How does a small protein hold on to a surface where acidic side chains lie beside exposed nonpolar patches? Carboxylates are comfortable in water and costly to bury without a partner, while nonpolar patches need a close fit. This mostly helical site on a bacterial Ferritin/DPS domain-containing protein poses both problems.

The target sequence: MEKMITQLNEFLSDLEMFNIKLQNYHWNVVGKGFFTTHEKLEEYYNEIREQIDEIAEHILILGYQPVGTMKEFIENSSIQEAGNEKIKTLNIVEELIHDLQILKQKSIQIKQEAENKCNYETSALMDDYLMNYSKKIWMLNETLK

The starting design, a 63-residue minibinder: HLTAAERKRARALAQLFRFMLKYINFFLKGFKENGGASPREVRRFFRFLRRSFRAARKILREQ

Folding the sequences together gives this model.
């Protein structure tokens, strides 16, 4: 159980960092496909914000404390922050694919630990997120073709 | 007498139901405090119910 809660808190931190990164890109996107990319970035960070709330509540309902400070998010996360600069659409797409793969891998690891503990409520939650990230990665890859 | 596999399934179901009750209590507490639930909160609750049903199905079929 402690390993799974640690993994959930690391994942929560990744989601928080990714959410801020999506907002940064939403403000700073330039170039061809601006309107579509600008709108999709907002759609993505709203979906990630929903996942953040779900994960934090899930940890609480399991009887544990979610991390909730900027220091913890930065220290726990594998997601690299964006810079304070304009960034072209295709460079954003590449960064998002990389980060979504990190989130996907973390979701798989949590799913495996949850199933080892017969915690199927956590495994089912990870299944929902895996489908979400797989769809996003597919769509972003099609943009690069 | 239940087999070892059947006892494992029963424990997993009990754990799932305890989690579901805690979630429902969280939702009802928010419902009472806010005088209702927003469309977003309702959608999240239905996602939880659907997810919980999938977890129960998996426990019953794959243990």
């Amino acid at each position: 159980m402690e390993k799974m809660i640690t993994q959930l808190n690391e994942f929560l931190s990744d989601l928080e960092m990714f959410n801020i990164k999506l907002q940064n890109y939403h403000w700073n996107v330039v170039g061809k496909g601006f309107f579509t990319t600008h709108e999709k970035l907002e759609e993505y960070y709203n979906e990630i914000r929903e996942q953040i709330d779900e994960i934090a509540e899930h940890i609480l309902i399991l009887g544990y404390q979610p991390v909730g400070t900027m220091k913890e998010f930065i220290e726990n996360s594998s997601i690299q922050e964006a810079g304070n600069e304009k960034i072209k659409t295709l460079n954003i797409v590449e960064e998002l694919i990389h980060d979504l793969q990190i989130l996907k891998q973390k979701s798989i690891q949590i799913k495996q630990e949850a199933e080892n503990k017969c915690n199927y409520e956590t495994s089912a939650l990870m299944d929902d997120y895996l489908m979400n990230y797989s769809k996003k990665i597919w769509m972003l890859n099609e943009t690069l073709k | 007498h239940l087999t070892a596999a059947e006892r494992k399934r029963a424990r997993a179901l009990a754990q799932l139901f305890r989690f579901m009750l805690k979630y429902i209590n969280f939702f009802l507490k928010g419902f009472k405090e806010n005088g209702g639930a927003s469309p977003r909160e309702v959608r999240r609750f239905f996602r939880f119910l659907r997810r919980s049903f999938r977890a129960a199905r998996k426990i019953l079929r794959e243990q």

Every structure and binding outcome here is computed, and none is measured. The binder meets the target with two helices, and each candidate is made from the running best, which changes only when a candidate improves on it.

Q: With F19L and R44Q, would the binder hold the target more firmly?

A: No, it is predicted to hold less firmly. On binder helix 1, F19 rests against target H58, I61, L62 and E121, whereas leucine reaches only L62. On helix 2, neutral glutamine gives up R44's salt bridges to target E50, D53 and E57. Either loss could explain the result.

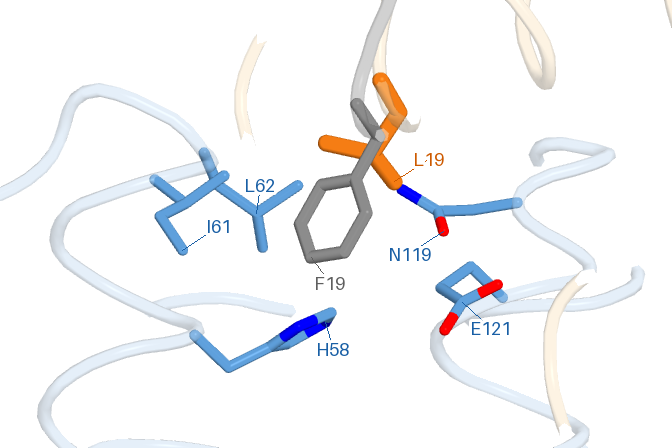
F19L, with the old side chain in gray, the new one in orange, and target residues including H58, I61 and L62 in blue. Only one of the repeated predictions is pictured each time, with dashes for its possible hydrogen bonds; the discussion ignores those that don't recur across predictions.

Q: Tighter or looser binding after R51Y?

A: Tighter, by prediction, and this becomes the running best. On helix 2, tyrosine keeps the packing against target A124 and L125 but drops the salt bridge to D128, which binder R47 picks up. Plausibly the ring suits this nonpolar patch while its neighbor takes care of the charge.

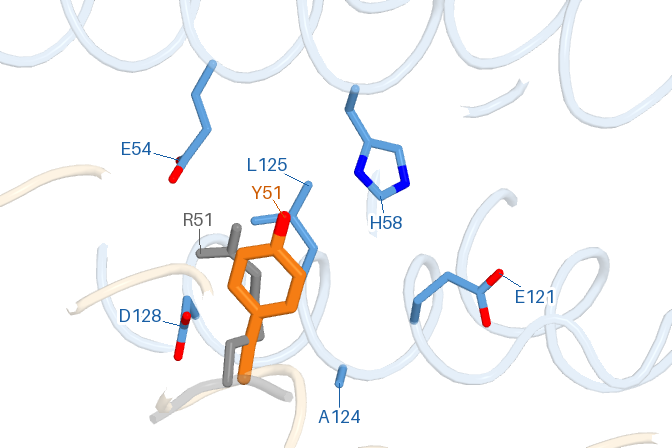
R51Y beside target A124, L125 and D128.

Q: Say we put F19Y and Y23H into the binder. Gain, loss, or no real change?

A: A large predicted loss. Both original helix 1 rings lean on target I61, and the candidate has no reliable bound arrangement. More polar rings may suit this patch poorly, but neither mutation can be singled out.

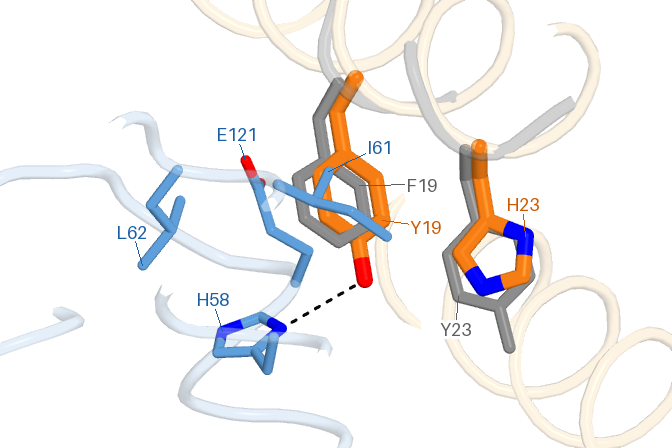
F19Y and Y23H with target H58, I61, L62 and E121.

Q: Would K8R hurt the binder's grip?

A: No, binding is expected to hold steady, and the running best stays. K8, early in helix 1, touches target C118, while arginine finds no lasting partner. That contact seems dispensable, at least when the positive charge remains.

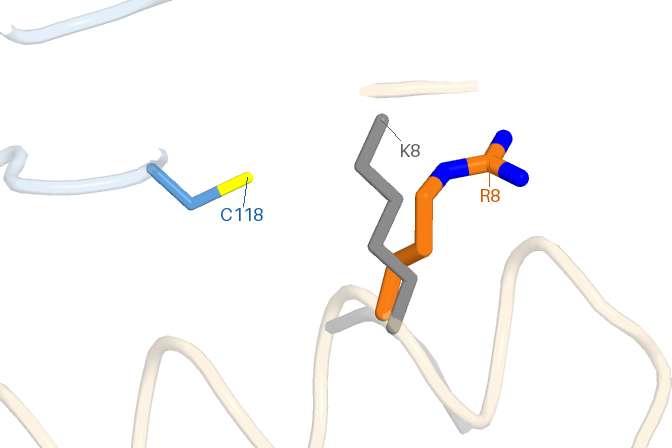
K8R near target C118.

Q: After R47K and Y51R, does binding go down?

A: Yes, predicted binding falls. Binder R47 pairs with target E54 and D128, but lysine keeps only E54, and the restored R51 takes D128 back. Binder R44 also loses some packing. These helix 2 mutations arrive together, so their shares are unclear.

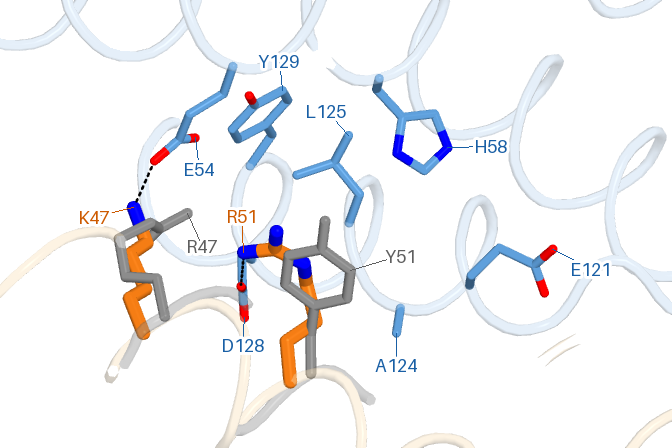
R47K and Y51R with target E54, A124, L125 and D128.

Q: Would R47A with K58R give a firmer hold?

A: No, the modelled hold is far weaker. Alanine cannot make R47's salt bridges to target E54 and D128. Farther along helix 2, R58 keeps target E115 and Y120 but loses the lysine's contacts with D127 and A124. Lost charge pairing at either position could contribute.

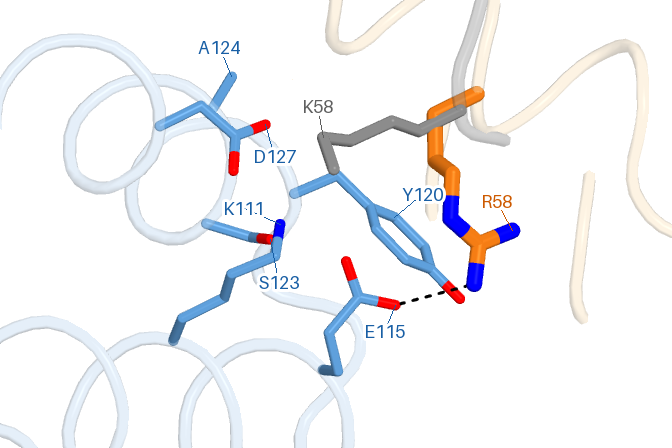
K58R among target E115, Y120, A124 and D127.

Q: Does Q15N make binding tighter or looser?

A: Much looser, in the prediction. Q15 on helix 1 hydrogen bonds to the backbone of C118 in a target loop. Asparagine has the same amide on a shorter arm and makes no steady contact, suggesting that it falls short in this setting.

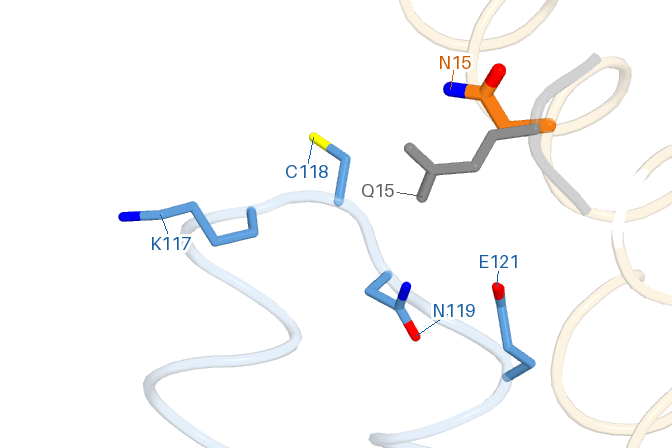
Q15N near target K117, C118 and N119.

Q: Suppose we introduce Q15M and Y51R. Gain, loss, or little change?

A: A computed loss. Methionine trades the backbone hydrogen bond for packing against target C118 and N119. R51 again pairs with target D128, while binder R47 switches from that residue to target E50. Either mutation may be responsible.

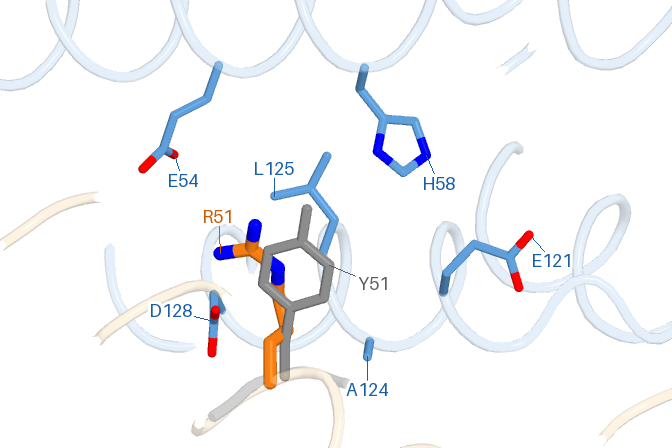
Y51R with target E54, A124, L125 and D128.

Q: Would R54M weaken the grip on the target?

A: Yes, weaker binding is predicted. R54 on helix 2 hydrogen bonds to the backbone of target A124, lies against A124 and D127, and forms a salt bridge with D128. Methionine only grazes A124, and the missing polar interactions are the likely cost.

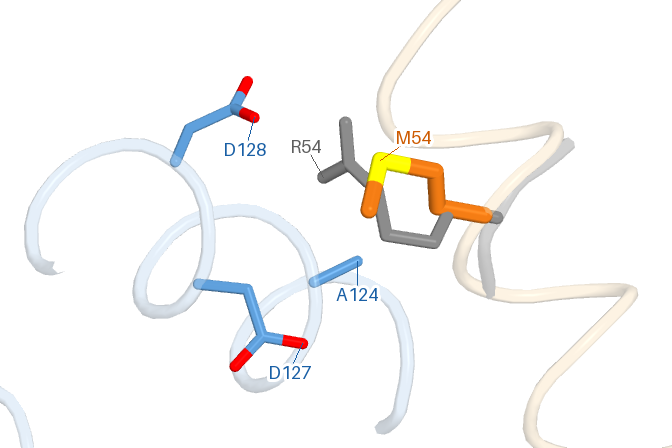
R54M beside target A124, D127 and D128.

Q: Does binding drop with A12G?

A: Yes, modelled binding drops sharply. The methyl group of A12 on helix 1 sits against target Y120, which glycine hardly reaches. Binder Q15 also loses its hydrogen bond to target C118, so removing the methyl may alter how this helix sits.

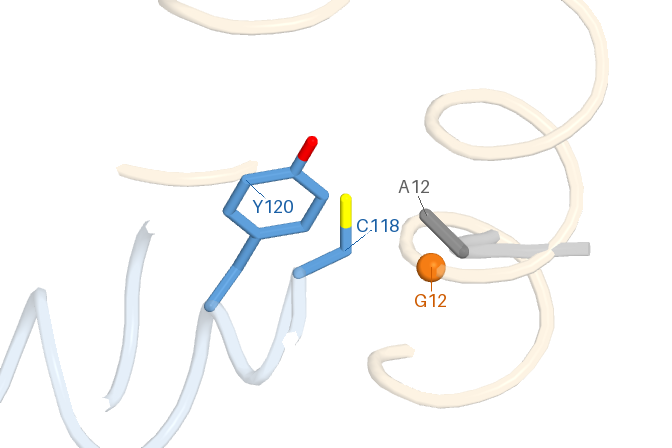
A12G next to target C118 and Y120.

Q: Would the binder hold on more firmly with K8M?

A: No, far less firmly, according to the prediction. Methionine only brushes target C118, and binder R44 loses a hydrogen bond to the backbone of target E50. Since K8R gives up the C118 contact harmlessly, charge may be what matters, though the contacts do not show why.

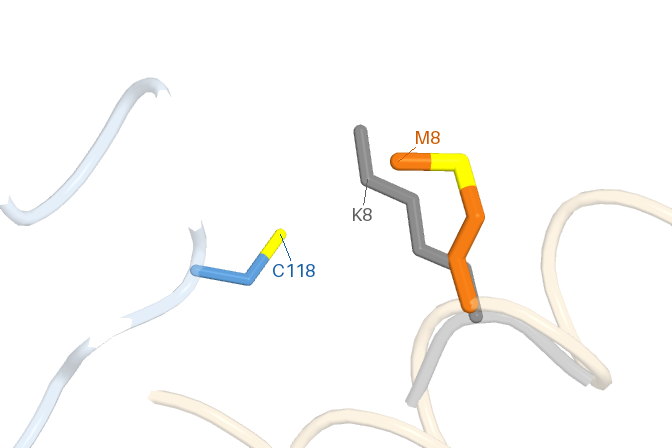
K8M near target C118.

Q: Tighter or looser with L16K and R47N?

A: Far looser, as computed, with no dependable placement on the target. L16K puts a charge on helix 1 where leucine only skims target E121. R47N removes the arginine that pairs with target E54 and D128, a plausible cause that this candidate cannot isolate.

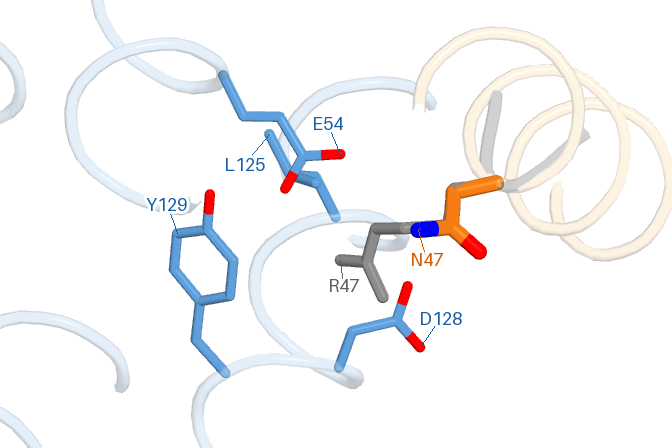
R47N laid onto the earlier design's pose, with target E54, L125, D128 and Y129.

Q: Say we make A55I. Does binding gain, lose, or stay put?

A: It is predicted to lose heavily. A55 on helix 2 nestles against target Y120, and with isoleucine no convincing complex emerges. There is probably too little room for a larger, branched side chain.

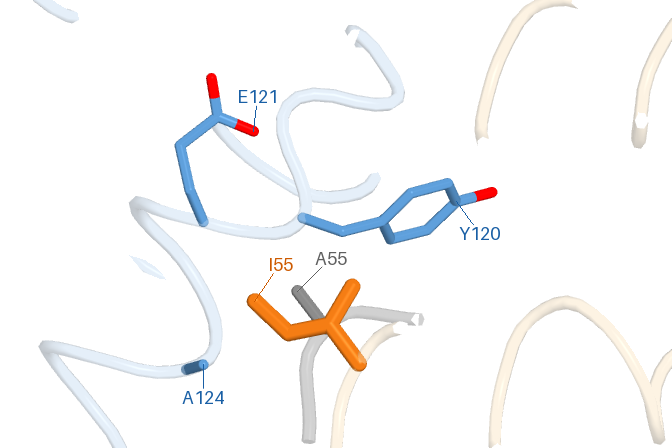
A55I with target Y120, E121 and A124.

Q: Would the R54L candidate hurt the grip?

A: Yes, the expected grip is much weaker. Leucine scarcely meets target A124 and offers neither arginine's backbone hydrogen bond nor its salt bridge to target D128. Together with R54M, this suggests that nonpolar bulk is not enough here.

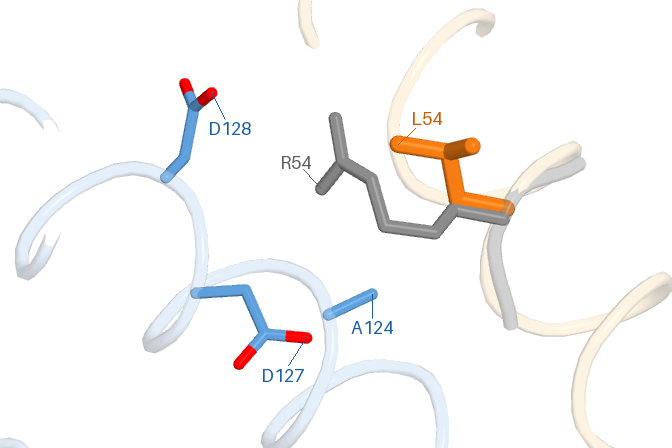
R54L beside target A124, D127 and D128.

Q: With A12G and Q15N together, does binding go down?

A: No, predicted binding goes up, and both mutations join R51Y in the running best. G12 still makes little contact with target Y120, but N15 now hydrogen bonds to the backbone of target C118. Binder R11 gains packing against that cysteine, and binder K22 against target I61.

Each mutation alone is a large predicted loss. Perhaps glycine lets the helix settle nearer the loop, at a distance that suits asparagine better than glutamine.

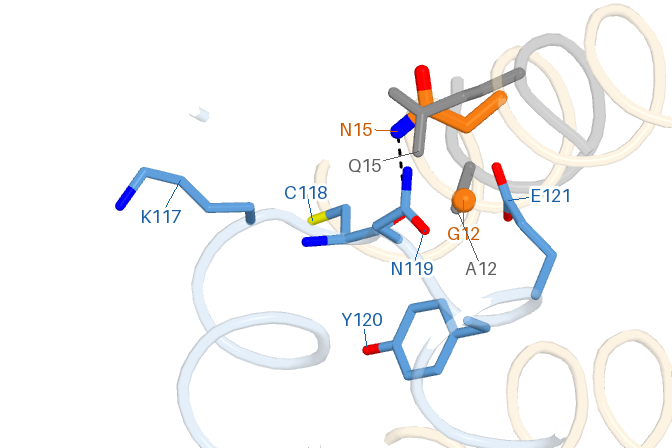
A12G and Q15N with target C118, N119 and Y120.

Q: On this background, would Y51R give a firmer hold?

A: No, the computed hold is far weaker. Arginine keeps the packing against target A124 and L125 and pairs with D128, but binder R47 loses its own bridge to that aspartate. With the reversal now isolated, the preference for tyrosine is clear, possibly because it leaves D128 to R47.

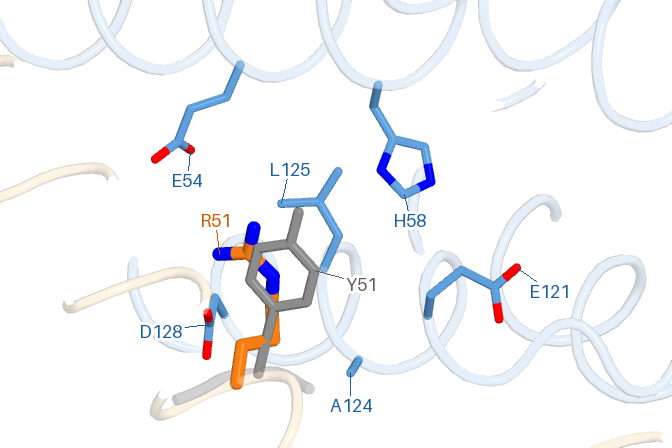
Y51R among target A124, L125 and D128.

Q: Is binding tighter or looser after R47K alone?

A: Much looser, in the model. Lysine keeps the charge and the salt bridge to target E54 but loses D128. Arginine's broad guanidinium group can probably span these acids in a way that lysine's amine cannot.

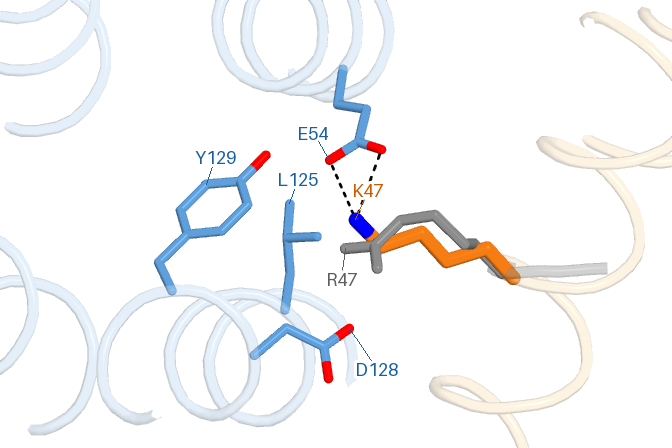
R47K with target E54, L125, D128 and Y129.

The best design overall carries A12G, Q15N and R51Y. It is predicted to bind far better than the start, with a confidently modelled interface.

Its sequence: HLTAAERKRARGLANLFRFMLKYINFFLKGFKENGGASPREVRRFFRFLRYSFRAARKILREQ

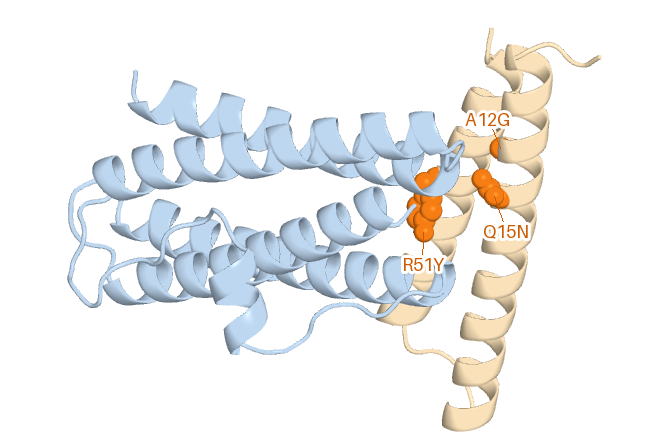
The final complex, with the target in pale blue, the binder in pale orange, and the side chains that differ from the start as orange spheres.

So what does this target want? Along binder helix 2, the predictions favor arginines facing its acids, most clearly R47 between target E54 and D128, and R54 at target D128 and the A124 backbone. Binder R40, R44 and K58 add salt bridges, though none is tested alone. Position 51 does better with tyrosine than arginine over target A124 and L125, and position 55 with a small alanine against target Y120.

On helix 1, the favored design keeps F19 and Y23 on the patch around target I61, a positive charge at position 8, and an amide at position 15 that reaches the backbone of target C118. Binder positions 12 and 15 are best chosen together: alanine with glutamine or, better, glycine with asparagine. The predictions argue against splitting those pairs, adding bulk at 55, making 54 nonpolar, or assuming that lysine can stand in for arginine at 47.